# Tuning a minibinder against an Mss4-like protein

The target is an Mss4-like protein from Metschnikowiaceae.

Target sequence: MSLIGFSEILNKQFPRSVIRCPFGKCRTRIILLNDTLALRRKEIGNAPPMASDSKNFFELDDVWDFDNIGVSKPTQQLESSLKVGDLEKVERLLICSECDQGPLGFAGFRNPEETDVKKLCYYLSCESVVYEEVV

Starting binder: QKLKLKHEDLGGFLQTMDFGNYRAKALVEIDEDNPNVYYVFLKLFKIDADGDVNIDTAYEFAAVMEVDDDDLLEFIREFAEKTFEEVKERQ

The two are predicted to dock like this:
């Protein structure tokens, strides 16, 4: 069993995989890569710095789709009123909830007046994680 | 490459534990005013033959925990195990 990167996942046309934390020996399960998640991949050119150089992100609208993830408080490390992709207010970063390393992604709102955390949208960096194919 | 987060920068987190053929997901939110207070929302999903969960079939539970950070994960596990045993009895 081996862990592969996003380039290989793309070349194999998104085989069903477990997305795992890339850091050290952690390997905690982040989310299942299935056909539904694969169709929600977007290219984003102006993302904040991630753990790896990132151009591709999986879009999620429900935190309960993750298996393990940490979500920051609004952070001053990000530019005020930061806009990334279709998000009008990006103020939170994603990390691994097991080892606290990242960033693995970012989160924010499509509506800049929104404050309800249940309405957060999440972008998980495709390049900042590792993949284990499921047989 | 200058963005760095520490554990104390977290507003909340999601963690997963499996009990037999059920997957428990615990969404934990930290109280803004008292960092020893945690709001725990638990969903218990049945795992299908392919290893997936049907998000629409969750049993839902909630708790408020006032515990030291070092003990939090054990309290969450105990809560999840208790809910699993309750759901198993309902079969």
């Amino acid at each position: 069993m081996s862990l592969i990167g996003f380039s290989e996942i793309l070349n194999k046309q998104f085989p069903r995989s477990v997305i795992r934390c890339p850091f050290g020996k952690c390997r905690t399960r982040i989310i299942l890569l299935n056909d539904t998640l694969a169709l929600r991949r977007k290219e984003i050119g102006n993302a904040p710095p991630m753990a790896s150089d990132s151009k591709n992100f999986f879009e999620l609208d429900d935190v309960w789709d993750f298996d393990n993830i940490g979500v920051s408080k609004p952070t001053q490390q990000l530019e005020s009123s930061l806009k990334v992709g279709d998000l009008e207010k990006v103020e939170r970063l994603l990390i691994c909830s097991e080892c606290d390393q990242g960033p693995l992604g970012f989160a924010g709102f499509r509506n800049p007046e929104e404050t309800d955390v249940k309405k957060l949208c999440y972008y998980l960096s495709c390049e900042s994680v590792v993949y284990e194919e499921v047989v | 490459q200058k963005l760095k987060l520490k554990h104390e920068d977290l507003g909340g987190f999601l963690q997963t534990m499996d009990f037999g053929n059920y997957r428990a997901k615990a969404l934990v939110e930290i109280d803004e005013d008292n960092p020893n207070v945690y709001y725990v929302f638990l969903k218990l999903f049945k795992i299908d033959a392919d290893g997936d969960v049907n998000i629409d079939t969750a049993y839902e539970f909630a708790a408020v925990m006032e515990v030291d950070d070092d003990d939090l994960l054990e309290f969450i596990r105990e809560f999840a195990e208790k809910t699993f045993e309750e759901v198993k009895e309902r079969q």

Every structure here is a model, and every effect on binding is predicted from those models rather than measured.

## Round 1: H7K+L14D

Against the starting design, our template, H7K+L14D likely loses on predicted binding by a wide margin. The binder's Leu14, on its first strand, rests against target Trp64, Phe66 and Asp67. Asp14 keeps the backbone hydrogen bonds but gives up that packing, and a carboxylate is poorly suited to aromatic surroundings. In the binder's N-terminal loop, Lys7 also drops the hydrogen bond His7 makes to target Asp100. Either change could contribute.

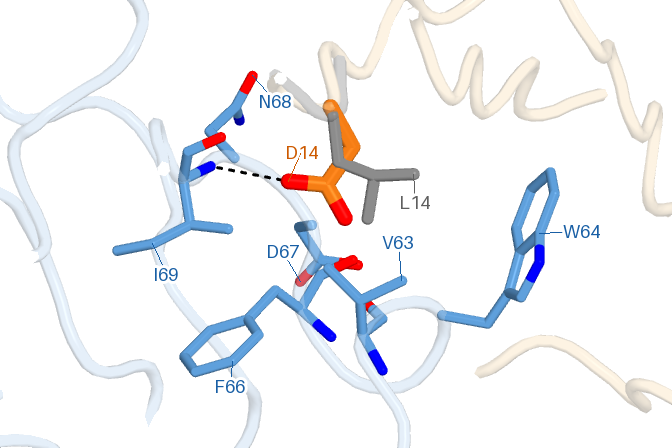
L14D near target Trp64, Phe66, Asp67 and Ile69, with the old side chain gray, the new one orange and target residues blue. These views use one predicted model apiece and draw its polar contacts as dashes; the discussion ignores those that don't recur across predictions.

## Round 2: L14Q+K43A

The L14Q+K43A variant is predicted to show much weaker binding than the template. Binder Gln14 still reaches target Trp64 and hydrogen-bonds to the Phe66 backbone, but loses leucine's packing with Phe66 and Asp67. Ala43, on the binder's third strand, touches Trp64 as the lysine does, though with less surface to offer. I suspect position 14 prefers a nonpolar side chain, but the effects aren't separated.

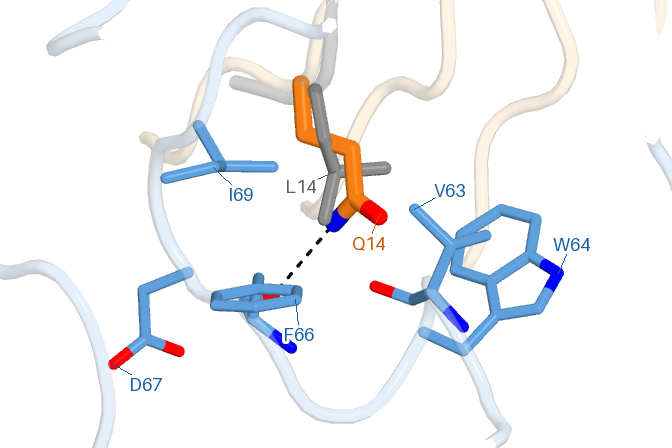
L14Q beside target Trp64, Phe66 and Asp67.

## Round 3: L3V+F13Y

L3V+F13Y leaves the binder's predicted hold on the target about as it was. Binder Leu3 lies against target Pro48, Pro49, Gln77 and Leu93. With Val3 the tail shifts to Gly102 and Pro103, and the binder's first residue pairs with the backbone of target Met50 and Ala51. Binder Tyr13 leans on target Ser97, which Phe13 only grazes. Gains and losses seem to balance. Binder His7 loses its hydrogen bond to target Asp100 here too, hinting that it is dispensable.

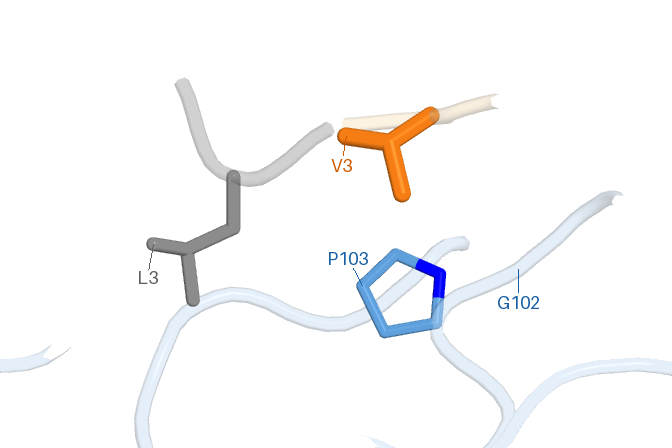
L3V near target Gly102 and Pro103, with the old binder laid onto the new pose.

## Round 4: L10V+K43R

With L10V+K43R in place, the binder appears to match the template in predicted affinity. Its loop residue Leu10 nestles against target Gly70, Val71 and Ile95, whereas the shorter valine only skims the area. Binder Arg43 preserves the contact with target Trp64, as one long, positive side chain replacing another might. Leu10's snug fit may be nonessential, unless arginine is compensating.

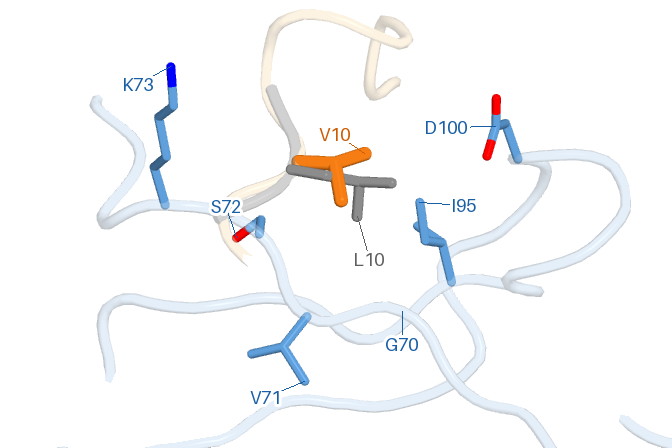
L10V near target Gly70, Val71 and Ile95.

## Round 5: R23Q+K25H

Here's my read on R23Q+K25H: probably a large loss in predicted affinity. Both sit on the binder's second strand. Gln23 removes a positive charge near target Arg29, which ought to be harmless or helpful, so suspicion falls on position 25. Binder Lys25 lies along target Trp64, hydrogen-bonds to the backbone of Trp64 and Phe66, and forms a salt bridge with Asp67. Histidine, shorter and mostly neutral, retains only the contact with Trp64.

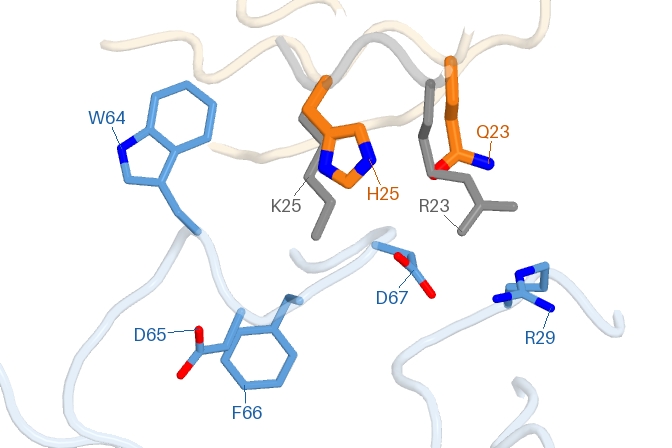
R23Q+K25H near target Arg29, Trp64, Phe66 and Asp67.

## Round 6: F13T+L27Y

F13T+L27Y is predicted to make the binder grip the target no differently. Binder Thr13, like Phe13, merely brushes target Ile69, Gly70 and Ser97, so the ring seems to add little. On the second strand, binder Tyr27 covers target Val63 and Trp64 just as leucine does, suggesting room for an aromatic side chain there. The binder's tail shifts again, though neither substitution is in it.

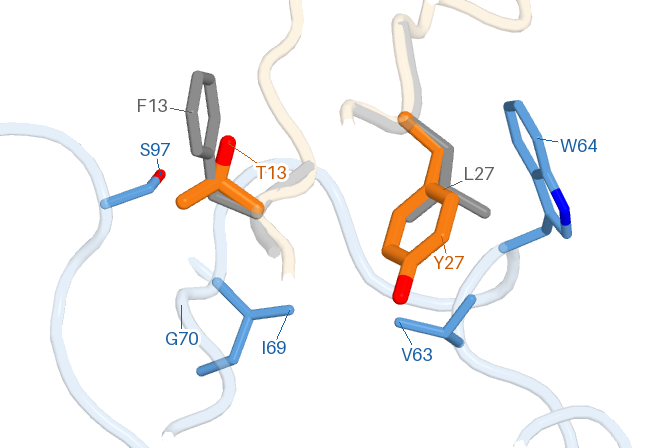
F13T+L27Y with target Val63, Trp64, Ile69, Gly70 and Ser97.

## Round 7: E8D+D52G

Against the template, E8D+D52G likely ties on computed binding. Gly52 removes the salt bridge between the binder's Asp52 and target Arg16, but Asp50, in the same binder loop, takes over that pairing. This handover may explain the tie. Binder Asp8 adds a backbone hydrogen bond to target Lys73, which Glu8 hardly contacts. The starting design remains the template.

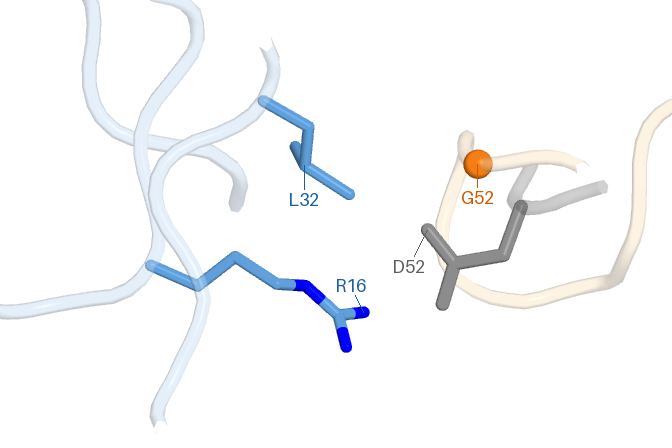
D52G near target Arg16 and Leu32.

## Round 8: L14M+Q15R

The L14M+Q15R variant is predicted to show stronger binding than the template. Binder Met14 keeps the backbone bonds to target Ile69 and Ser97, while its flexible, nonpolar side chain settles against Val63 and Trp64. Next door, binder Gln15 makes only glancing contacts. Arg15 instead hydrogen-bonds to target Asn68, lies along Ser97 and Glu98, and forms a salt bridge with Glu98. Both changes make chemical sense, and neither can claim the gain alone. This pair goes into the template.

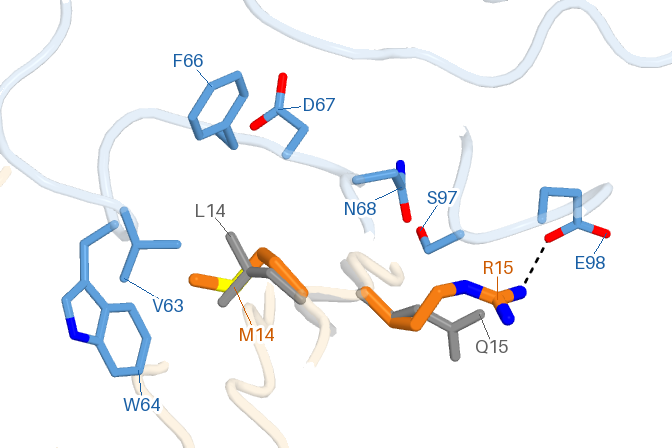
L14M+Q15R with target Val63, Trp64, Asn68, Ser97 and Glu98.

## Round 9: M14Q+L27I

M14Q+L27I leaves the predicted hold on the target far looser than the new template's. Binder Gln14 turns toward target Phe66, hydrogen-bonding to its backbone, and abandons Val63 and Trp64. Binder Ile27 maintains leucine's contacts with those two residues. Every variant with a polar residue at 14 has now fared badly, each with a different partner substitution, so I infer that this site needs hydrophobic packing more than an extra hydrogen bond.

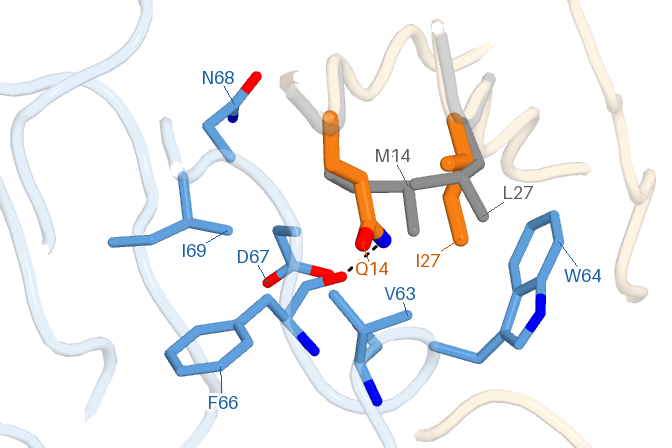
M14Q+L27I around target Val63, Trp64 and Phe66.

## Round 10: K4N+T16R

With K4N+T16R in place, the binder appears to equal the template in modelled affinity. Binder Asn4 keeps the hydrogen bond to target Gln77, which comes from the backbone. On the first strand, the binder's new Arg16 preserves backbone bonds to target Asp67 and Asn68 but lacks threonine's side-chain hydrogen bond. It also meets target Arg29, where added contact may be offset by like charges.

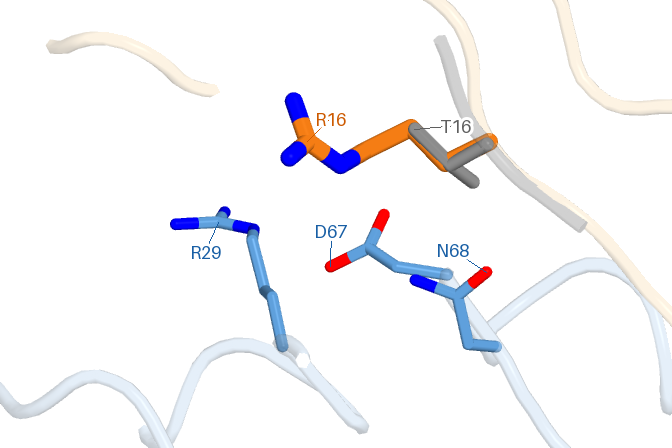
T16R beside target Arg29, Asp67 and Asn68.

## Round 11: G12E+D52E

My read on G12E+D52E: probably no real difference in computed affinity. Binder Glu12 maintains glycine's backbone pairing with target Val71 and adds side-chain contact there, so this strand position apparently doesn't require glycine. Binder Glu52 keeps the salt bridge with target Arg16 and extends to Leu32. The extra contact brings no evident benefit.

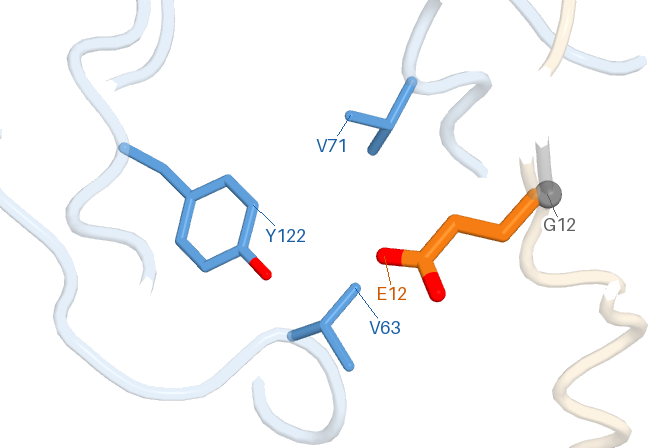
G12E near target Val63, Val71 and Tyr122.

## Round 12: E8D+E89A

E8D+E89A should, by prediction, make the binder hold the target no differently from the template. Binder residue 8 only grazes target Lys73 as either acid, without the hydrogen bond seen in round 7. Residue 89, on the binder's helix, has no lasting contact with the target as glutamate or alanine. Little changes at the interface, which fits the tie.

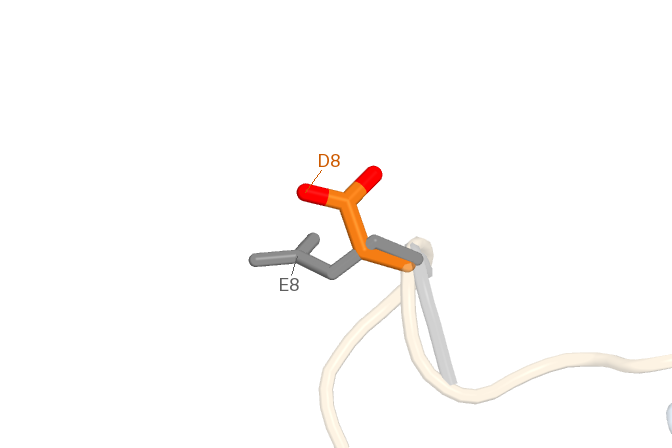
E8D, with no target residue close enough to be drawn.

## Round 13: L5A+K43L

Against the template, L5A+K43L likely loses on modelled binding. Binder Leu5 tucks against target Ser72, Leu93 and Ile95, a largely nonpolar patch that alanine is too short to reach. Binder Leu43 still contacts target Trp64, but without a positive charge. Emptying the Leu5 site is the more visible cost, though position 43 may share the blame.

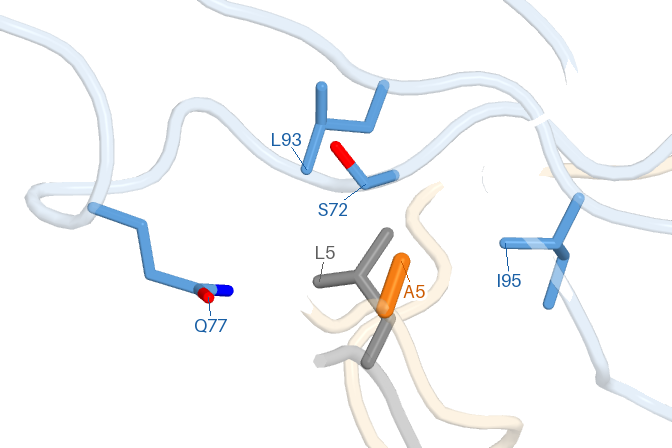
L5A near target Ser72, Leu93 and Ile95.

## Round 14: R23K+K43F

The R23K+K43F variant is expected to show weaker binding than the template. Binder Lys23 keeps a positive charge near target Arg29, and binder Phe43 still sits against target Trp64, so the contacts don't explain the drop. Variants with alanine, leucine or phenylalanine at 43 all lose, while the arginine variant ties. That could reflect a preference for a cation beside the tryptophan ring, but each carries another substitution.

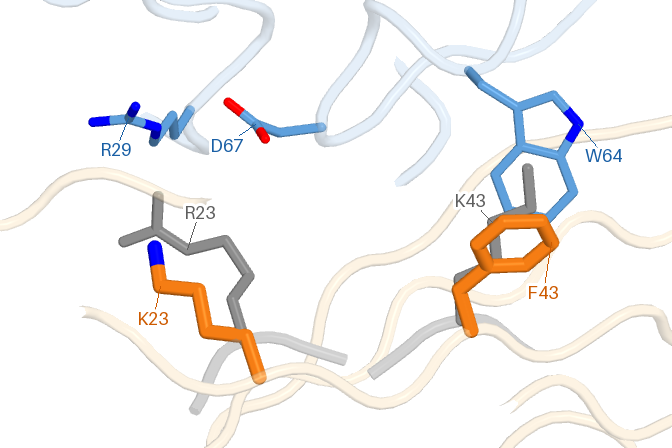
R23K+K43F with target Arg29, Trp64 and Asp67.

## Round 15: D50A+D52Y

D50A+D52Y leaves the binder's predicted hold looser than the template's. Binder Ala50 loses the backbone hydrogen bond to target Arg16, and Tyr52 trades the salt bridge with that arginine for contact with target Leu32. Unlike in round 7, Asp50 isn't available to step in. The loop seems to need an acid facing the arginine, with some freedom over which position supplies it.

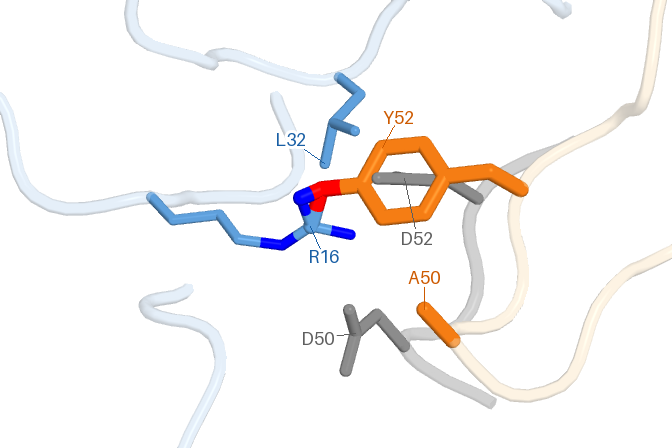
D50A+D52Y near target Arg16 and Leu32.

## Round 16: K2I+G12S

With K2I+G12S in place, the binder appears to outbind the template in the models. Binder Lys2 has no settled partner, whereas Ile2 sits against target Phe23 and Ala51, a good setting for a branched hydrocarbon. The tail moves too: binder Leu3 leaves target Pro49, Gln77 and Leu93 for a backbone bond with Gly102, and binder Lys4 meets target Asp100 and Gln101. Binder Ser12 simply retains the pairing with target Val71.

Similar tail shifts in rounds 3 and 6 come with ties, so I suspect the hydrophobic anchor matters, though a contribution from serine can't be excluded. Both substitutions are kept.

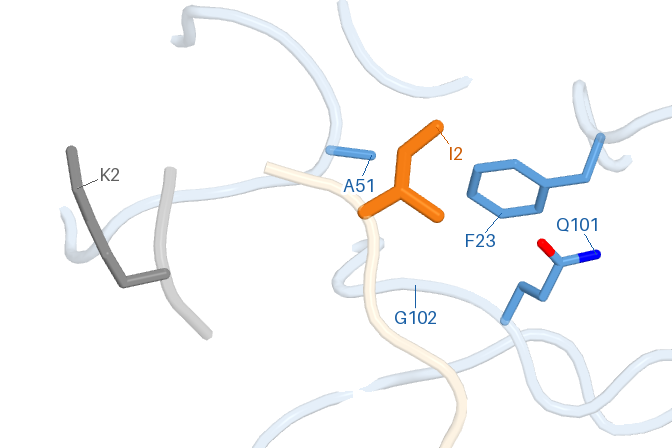
K2I near target Phe23 and Ala51, with the old binder laid onto the new pose.

## The resulting design and what this target wants

The best design overall carries K2I+G12S+L14M+Q15R and is predicted to bind better than the start, with a confidently modelled interface.

Final binder: QILKLKHEDLGSFMRTMDFGNYRAKALVEIDEDNPNVYYVFLKLFKIDADGDVNIDTAYEFAAVMEVDDDDLLEFIREFAEKTFEEVKERQ

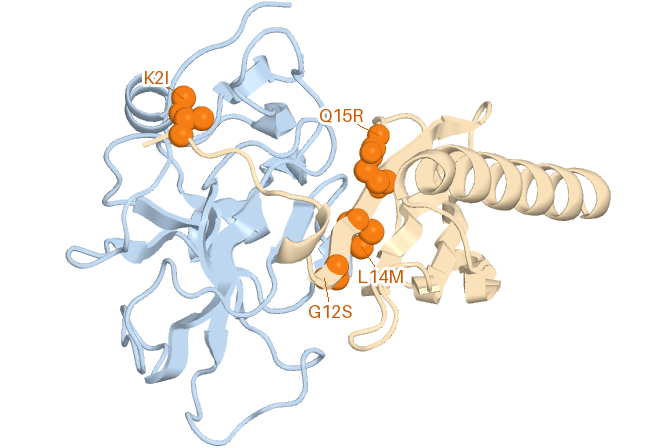
The whole final complex, with the target pale blue, the binder pale orange and side chains that differ from the start as orange spheres.

The predictions favor a binder whose backbone, from residue 9 to 16, pairs along the target stretch from Lys73 to Asp67. Beside that pairing, target Val63 and Trp64 call for nonpolar cover: methionine or leucine at binder position 14, supported by leucine or tyrosine at 27. In the binder's tail, they favor Ile2 against target Phe23 and Leu5 against target Ile95.

The favored charges are binder Lys25 at target Asp67, binder Arg15 at target Glu98, an acid at binder 50 or 52 facing target Arg16, and, more tentatively, lysine or arginine at binder 43 beside target Trp64. Binder positions 8, 10, 12, 13 and 16 tolerate the changes tried.

Because the substitutions come in pairs, these assignments are inferences. The models argue most strongly against aspartate or glutamine at binder position 14 and histidine in place of Lys25. They also discourage trimming Leu5, removing the charge at 43, and stripping both acids from 50 and 52.